The target is a putative acetyltransferase from the bacterium Phycicoccus, and the sequence shown may be only one domain of it. Enzymes of this kind move an acetyl group from acetyl-CoA onto another molecule. The binder is a minibinder of 75 residues. Every structure and every ranking below is computed, not measured, so whether any of these designs really binds is unknown.

Target sequence: MSAVTVREVTSADIDALVEFDATLFADDAWPATTWWAELAERPRREYLVLEQDGALLAYGGVDHGGESADIMTVAVVREAQGRGHGAAMLDALEEAAGRRGATGALLEVRADNAPALALYERAGWRQLHVRRRYYQPGDVDALILGKTLLTGPAERGTTEAFGNNAGGGEGE

Starting design: MKYKVKIKGKFDKKEAEEIKKEVLETIEELKEELGEDELPLYEDDDAIGFGYESEDTLIVLILDKNGNVVKYALI

Co-folded model of the target and the binder:
């Protein structure tokens, strides 16, 4: 074995995710009740893990809102950081959104989260808006970032073909 | 009564009572099916909850600290 794979989060992952989230996000960490609430929103909310040899490397989630998807979280387990797994996790979430028919994606990120901002910038995300004093406590600004999702032949020619635009993109 | 749930707030009173009744009945049926006297609860600073998932079943009930229903699922 050794290949890094992507799979869906299940309730069996919750205890591990709570533990990892607590070490990564401190005050912003999601407790078990939040993870259960997110799993109750499937299939609209989709959570993925990046895994190797049964070890979780990264996890993240997307809310499938039709034409535009929202990236809910992206996290890399501490011991796996600095090895490109954040970019791989983000790419998997973008692909999932594209498979559901999204033509764009949005996310909200704390303005003081420099590592996340660097990741998103390198991945081609652009700042669209600022919500001032959005995060509490501390009155930290939220940056709203966006990306146009590519569904062109280049993406399809290098991987298994993904089928139809199954999402409900209404063009709002 | 171990799973007594008070519902306030976000749902009108009738909806809240129906949700509580349905979830509690489902939890009791599950306890009997599994042969368990108790099922695990999740308690956090802001919430208490119940979650269960099998191949064809998803049961979720999340309450805030005041006992209001925040989220539920029965699938």
């Amino acid at each position: 074995m050794s290949a890094v794979t992507v799979r869906e989060v299940t309730s069996a992952d919750i205890d591990a995710l709570v533990e990892f989230d607590a070490t990564l996000f401190a005050d912003d960490a999601w407790p078990a009740t939040t993870w259960w609430a997110e799993l109750a929103e499937r299939p609209r909310r989709e959570y993925l893990v990046l895994e190797q040899d049964g070890a979780l490397l990264a996890y993240g989630g997307v809310d499938h809102g039709g034409e535009s998807a929202d990236i809910m979280t992206v996290a890399v387990v501490r011991e796996a950081q600095g090895r490109g797994h954040g970019a791989a996790m983000l790419d998997a979430l973008e692909e999932a959104a594209g498979r559901r028919g999204a033509t764009g994606a949005l996310l909200e990120v704390r303005a003081d989260n420099a590592p996340a901002l660097a990741l998103y910038e390198r991945a081609g995300w652009r700042q669209l808006h600022v919500r001032r004093r959005y995060y509490q406590p501390g009155d930290v600004d939220a940056l709203i970032l966006g990306k146009t999702l590519l569904t062109g032949p280049a993406e399809r020619g290098t991987t298994e073909a993904f089928g139809n635009n199954a999402g409900g993109g209404e063009g709002e | 009564m171990k799973y007594k749930v008070k519902i306030k707030g976000k749902f009108d009173k009738k909806e809240a009572e129906e949700i509580k009744k349905e979830v509690l009945e489902t939890i009791e049926e599950l306890k009997e099916e599994l042969g368990e006297d108790e099922l695990p609860l999740y308690e956090d600073d802001d919430a208490i909850g119940f979650g269960y998932e099998s191949e064809d079943t998803l049961i979720v009930l999340i309450l805030d600290k005041n006992g209001n229903v925040v989220k539920y699922a029965l699938i």

The site on the target centers on a helix running from A32 to E41, with W36 as its broad aromatic feature. Beside it lie a loop, D28 to P31, and two strands, around D70 to V74 and L107 to V109. The surface is mixed: greasy patches sit among acids such as D21, D70, E108 and E41, with a basic residue, R42, near S11.

The starting design meets the helix with its four strands. The binder's Y42, L58 and V60 pack against the target's W36, A47 and I62 rest on T33, and K71 forms a salt bridge with E41. Each variant below changes one residue of the template, the best design so far.

### E53R

What happens when an acid on the binder's second strand becomes a base? In the template, E53 forms a salt bridge with the target's R42, hydrogen bonds to both the side chain and the backbone of S11, and packs against S11 and W36. E53R swaps its negative charge for a positive one.

The variant ranks far worse in silico, and the template stays as it is. The model no longer settles on a reliable placement for the binder, so there are no new contacts to read. The likely reason is charge: arginine would face the target's R42 with like against like.

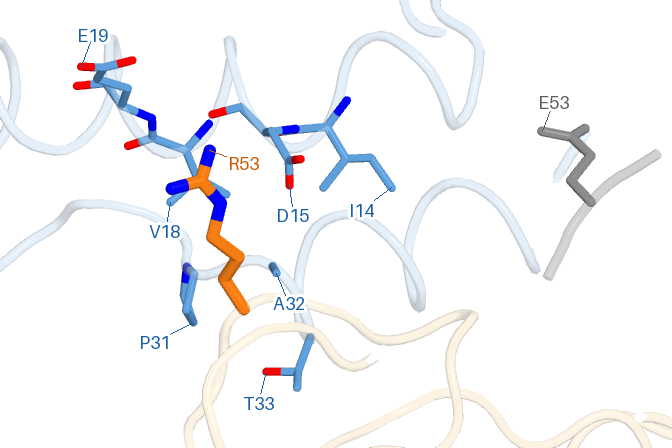
E53R, with the old side chain in gray, the new one in orange and target residues including D15, E19, P31 and T33 in blue, laid onto the earlier design's pose. Dashes in these pictures mark polar contacts in a single prediction; the text counts only contacts that most of the models share.

### E53K

Does a slimmer base fare differently at the same place? E53K also removes the acid that pairs with the target's R42 and bonds to S11, but puts lysine there instead of arginine.

Predicted binding is sharply reduced, and the template is kept. Again the computed complex is too uncertain to yield contacts. Lysine shares arginine's positive charge, so repulsion from R42 is a plausible cause here too.

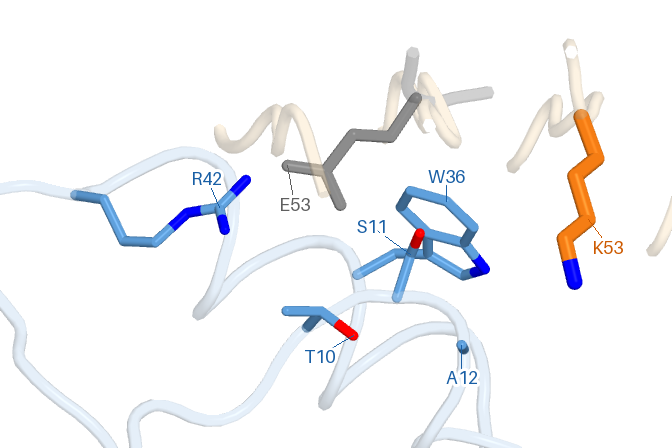
E53K laid onto the earlier design's pose, near the target's S11, W36 and R42.

### D44A

How much rides on one small acid in the first strand? The binder's D44 packs against the target's P31 and hydrogen bonds to T33. D44A cuts the side chain back to a methyl group, which can do no hydrogen bonding.

The variant underperforms by a wide margin in silico, so D44 remains in the template. No dependable pose comes back. The lost polar partner for T33 probably contributes, though a missing pose can't show how much.

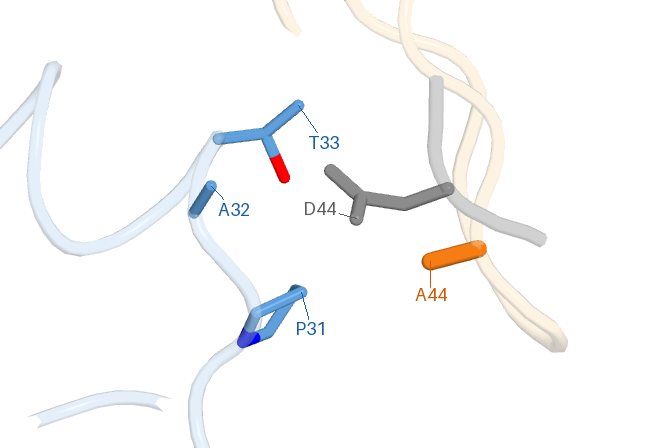
D44A, near the target's P31, A32 and T33.

### Y42L

Can a greasy side chain without a ring stand in for tyrosine? The binder's Y42, on the first strand, packs on the target's A32 and W36 and also hydrogen bonds to W36. Y42L keeps the hydrophobic character but gives up both the aromatic ring and the hydroxyl.

The change is computed to be strongly unfavorable, and the template keeps its tyrosine. The model can't place this variant with any assurance. Leucine offers W36 neither an aromatic partner nor a polar group, which may be why it falls short.

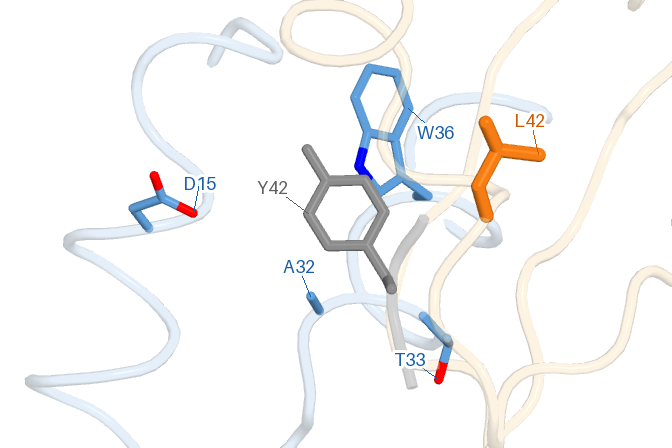
Y42L laid onto the earlier design's pose, near the target's A32, T33 and W36.

### K2R

What can a like-for-like charge swap do near the start of the chain? K2 sits in the binder's leading loop and has no lasting contact with the target. K2R keeps the positive charge and brings a larger, flatter head group.

This variant outperforms the template in silico and replaces it, so R2 is carried forward. Yet the new arginine makes no lasting contact either. The modelled pose shifts as a whole, and the contacts don't explain the gain.

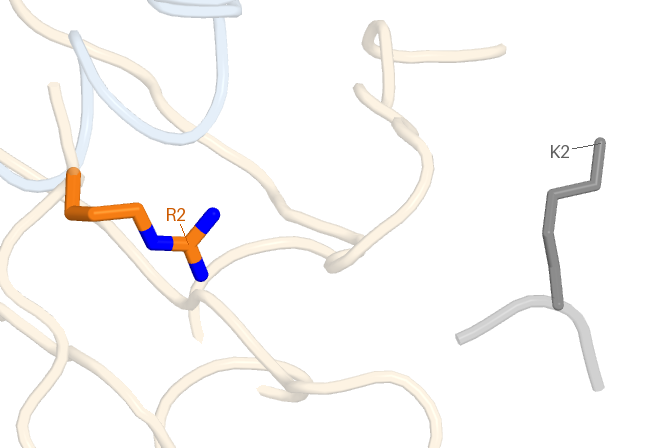
K2R, with the old binder laid onto the new pose and no target residue close enough to be drawn.

### Y52K

Does a residue at the edge of the contact area matter? The binder's Y52, next to E53 on the second strand, makes only slight contact with the target's W36. Y52K trades an aromatic ring for a flexible, charged chain.

The modelled interaction becomes far weaker, and Y52 stays. The prediction loses its confident binding pose altogether. So slight a contact hardly accounts for a drop this large; the loss of an aromatic neighbor for W36 is at best part of the story.

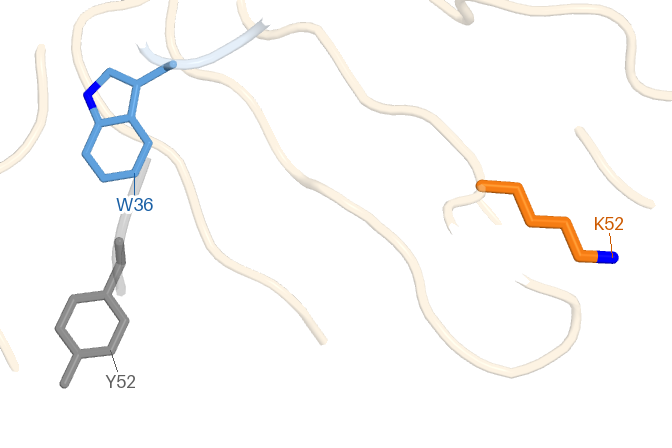
Y52K laid onto the earlier design's pose, near the target's W36.

### G51W

Is there room for the largest side chain where there was none? The binder's G51, also on the second strand, only just reaches the target's W36. G51W adds a big aromatic group, which might stack on that tryptophan or might crowd it.

It ranks far worse by prediction, and the template keeps its glycine. No trustworthy arrangement of the two proteins emerges. Sheer bulk is the likeliest problem, since glycine leaves a space that tryptophan would have to fill.

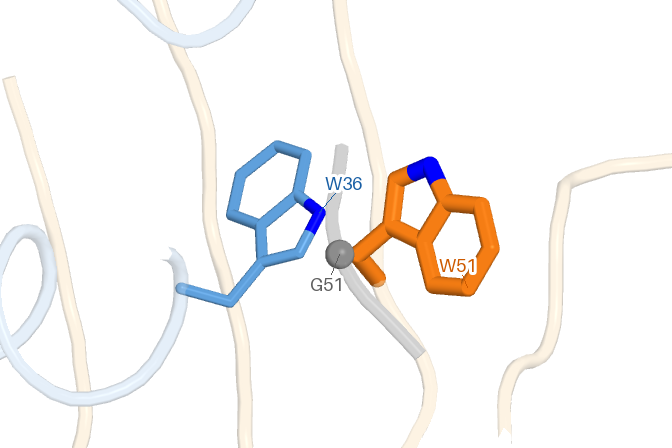
G51W laid onto the earlier design's pose, near the target's W36.

### I7L

Can moving a single methyl group matter? I7 lies in the binder's leading loop and has no steady partner on the target. I7L keeps the size and greasiness but changes the branching.

Predicted binding is improved, and L7 joins R2 in the template. The leucine itself gains only a light touch on the target's T33 and T34. More visibly, backbone hydrogen bonds now link the binder's M1 to V74 and its Y3 to M72. A better-seated leading segment may explain the gain, though how leucine brings this about is unclear.

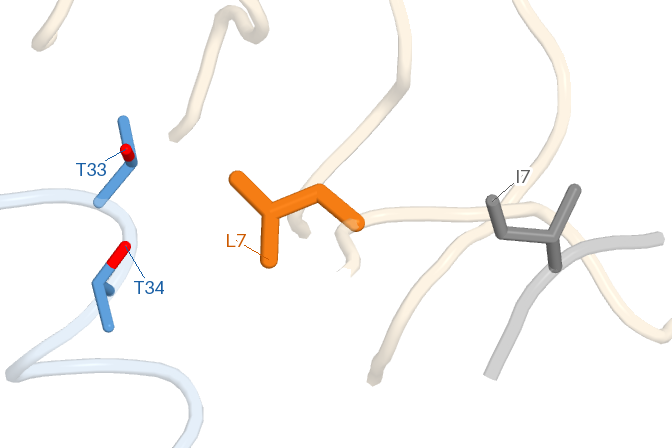
I7L, with the old binder laid onto the new pose, near the target's T33 and T34.

### I48N

Must this spot on the second strand be greasy? The binder's I48 brushes the target's T33 and does little else at the interface. I48N puts a polar amide in place of the hydrocarbon.

The variant falls far behind the template in silico, and I48 is retained. The model offers no pose worth reading. Swapping a hydrophobic side chain for a polar one is the probable fault, perhaps through the binder's own packing as much as through T33.

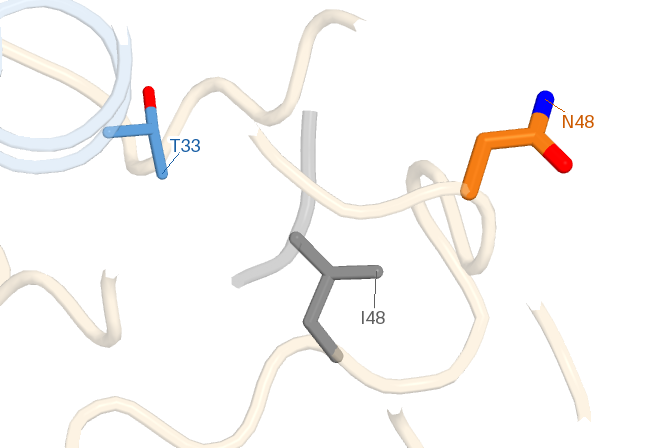
I48N laid onto the earlier design's pose, near the target's T33.

### E53N

If the charge goes but the polarity stays, is that enough beside R42? E53 still holds its salt bridge with the target's R42 and its hydrogen bonds to S11. E53N has an amide that can hydrogen bond but carries no charge.

Predicted binding drops steeply, and the glutamate stays. The computed placement is once more unreliable. Asparagine can't form a salt bridge with R42, which suggests that polarity alone doesn't suffice here.

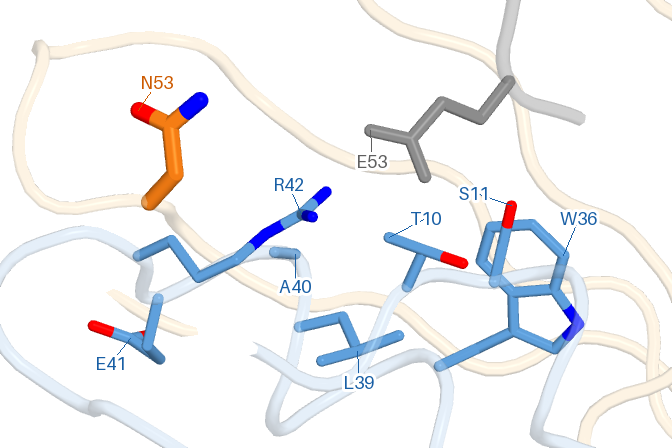
E53N laid onto the earlier design's pose, near the target's S11, W36 and R42.

### I48E

And what of a full charge at position 48? The binder's isoleucine there makes its faint contact with the target's T33. I48E replaces it with an acid.

This too is computed to be highly unfavorable, and the template is unchanged. No firm pose is recovered. Like asparagine, glutamate is polar where the template is hydrophobic, so the same inference covers both.

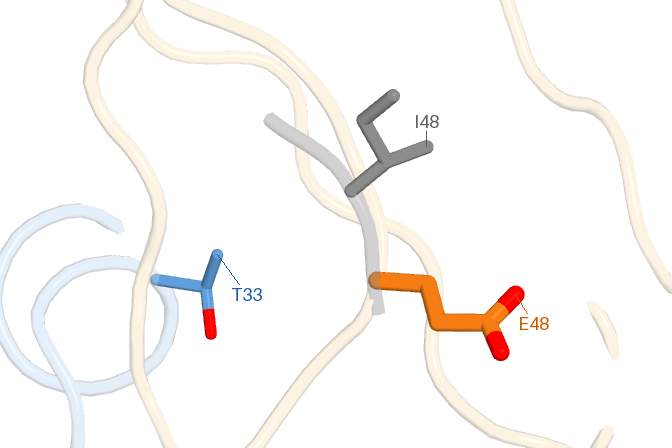
I48E laid onto the earlier design's pose, near the target's T33.

### R2Q

Does R2 need its charge? In the current template this loop residue is engaged: it forms a salt bridge with the target's D21, hydrogen bonds to T73, and packs on F25 and W30. R2Q keeps a polar side chain but drops the charge.

The variant ranks worse in silico, and R2 stays. Glutamine still packs on F25 and T73, but the salt bridge is gone. So are the backbone bond from the binder's M1 to V74 and the packing of V5 on W30. An uncharged side chain can't pair with D21, the simplest explanation.

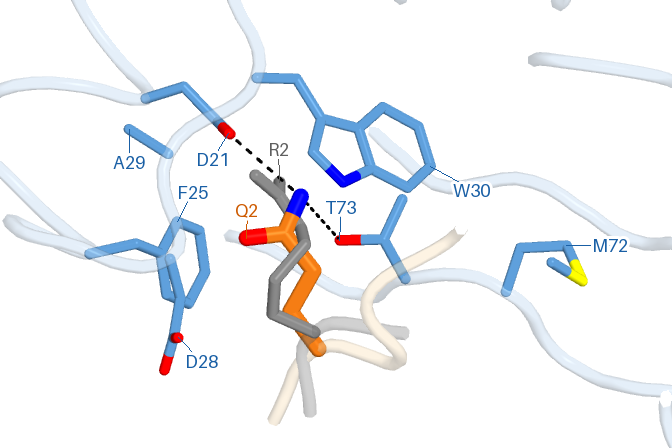
R2Q, near the target's D21, F25, W30 and T73.

### Y3K

What suits the position next door, an aromatic ring or a positive charge? The binder's Y3 packs on the target's M72 and shares a backbone-to-backbone hydrogen bond with it. Y3K leaves the backbone in place and exchanges the ring for a charged chain.

The modelled interaction gets stronger, and K3 enters the template beside R2 and L7. The backbone bond and the packing on M72 survive, while the lysine adds a salt bridge with D70 and packing on E108. M1 also packs on T73 and L107, and R2 bonds to the backbone of D28. A positive charge near two acids is a natural fit.

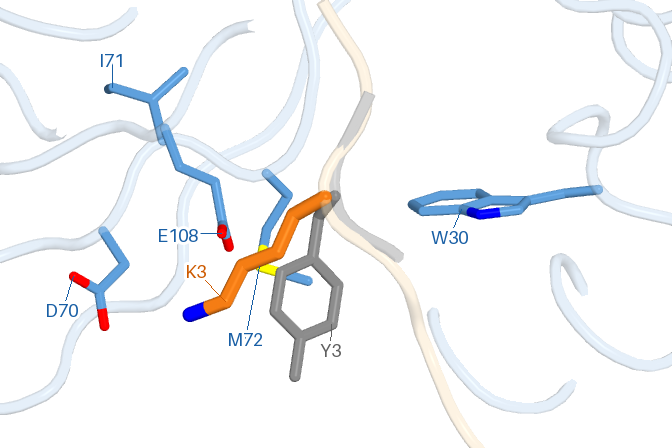
Y3K, near the target's D70, M72 and E108.

### E53D

Is the acid enough, or does its length count? The binder's E53 reaches both the target's R42 and S11. E53D keeps the charge on a side chain one carbon shorter.

Predicted binding is reduced, though less drastically than with the other changes at this position, and glutamate is kept. Aspartate holds the salt bridge with R42, the packing on S11 and W36, and the bond to the S11 side chain. What disappears is the bond to the S11 backbone, perhaps because the shorter chain can't reach it.

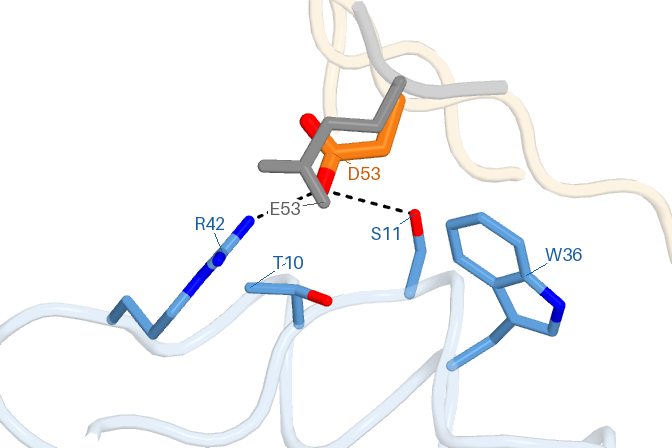
E53D, near the target's S11, W36 and R42.

### K3R

Would arginine serve as well as lysine at position 3? The template's K3 forms a salt bridge with the target's D70 and packs on M72 and E108. K3R holds the charge and alters the shape.

Predicted binding is essentially unchanged, so the template keeps K3. Arginine retains the salt bridge, the backbone bond to M72 and the packing there, but not the contact with E108. The shared positive charge plausibly accounts for the tie.

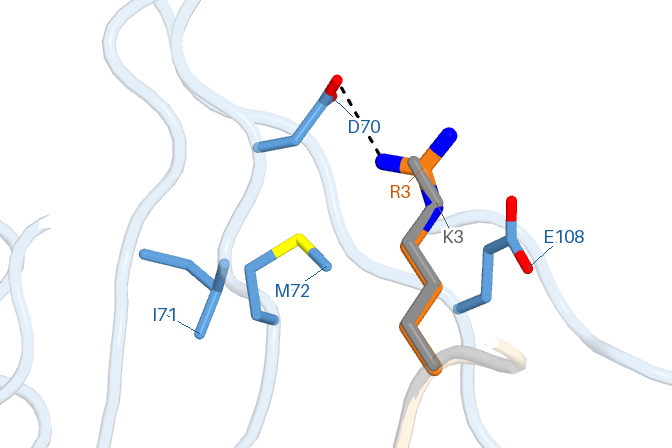
K3R, near the target's D70, M72 and E108.

### R2K

Now that the neighborhood has changed, does lysine do as well at position 2? R2 pairs with the target's D21, bonds to T73 and the backbone of D28, and packs on F25, W30 and T73. R2K restores the starting residue in a template that also carries K3 and L7.

The two come out level in silico, and R2 remains. Lysine keeps the salt bridge and the bond to T73, and packs on D28 instead of bonding to its backbone. The binder's K3 gains a backbone bond to W30, while M1 loses its packing on L107. Both side chains carry the charge that D21 favors, which fits the similar ranking.

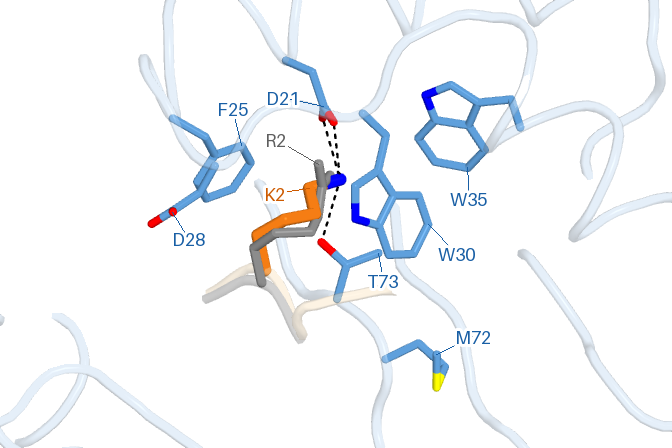
R2K, near the target's D21, F25, D28, W30 and T73.

### A47F

Can a larger greasy side chain earn more from T33? The binder's A47, on the second strand, packs on that target residue. A47F puts a full aromatic ring in its place.

The variant performs about the same as the template by prediction, so A47 stays. Phenylalanine still packs on T33, and the binder's L7 now also packs on T34 and A37. These extra greasy contacts bring no clear predicted benefit, and the contacts don't say why.

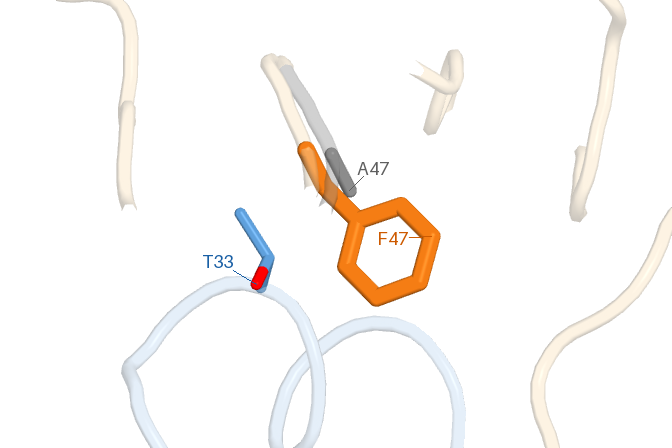
A47F, near the target's T33.

### The design that comes out on top

The best design carries K2R, Y3K and I7L, and it ranks far better in silico than the starting one, with a confident predicted interface.

Final design: MRKKVKLKGKFDKKEAEEIKKEVLETIEELKEELGEDELPLYEDDDAIGFGYESEDTLIVLILDKNGNVVKYALI

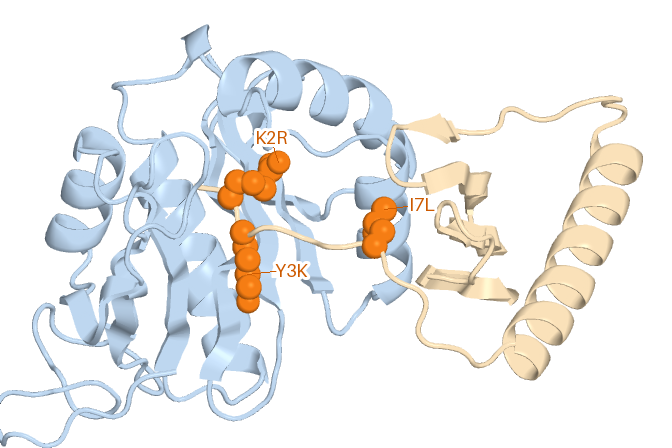
The whole final complex, with the target in pale blue, the binder in pale orange and the side chains that differ from the start as orange spheres.

### What this target wants from a binder

The predictions favor a binder that engages two areas at once. Along the helix, position 53 calls for a glutamate: it answers R42 and S11, aspartate is a weaker substitute, and neutral or basic side chains fare far worse. Position 42 favors tyrosine against W36, and position 44 favors aspartate near T33, although only one replacement was tried at each.

In the leading loop, positions 2 and 3 favor positive charge, facing D21 at one and D70 at the other. Lysine and arginine rank alike at both in the later template, while an uncharged glutamine at position 2 ranks worse. The earlier gain from K2R remains unexplained. Leucine at position 7 is preferred to isoleucine, for reasons that are only partly visible.

What should be avoided? Polar or charged side chains at position 48, tryptophan at position 51 and lysine at position 52 all rank far worse. Position 47 tolerates either alanine or phenylalanine, so extra bulk there is allowed but not rewarded.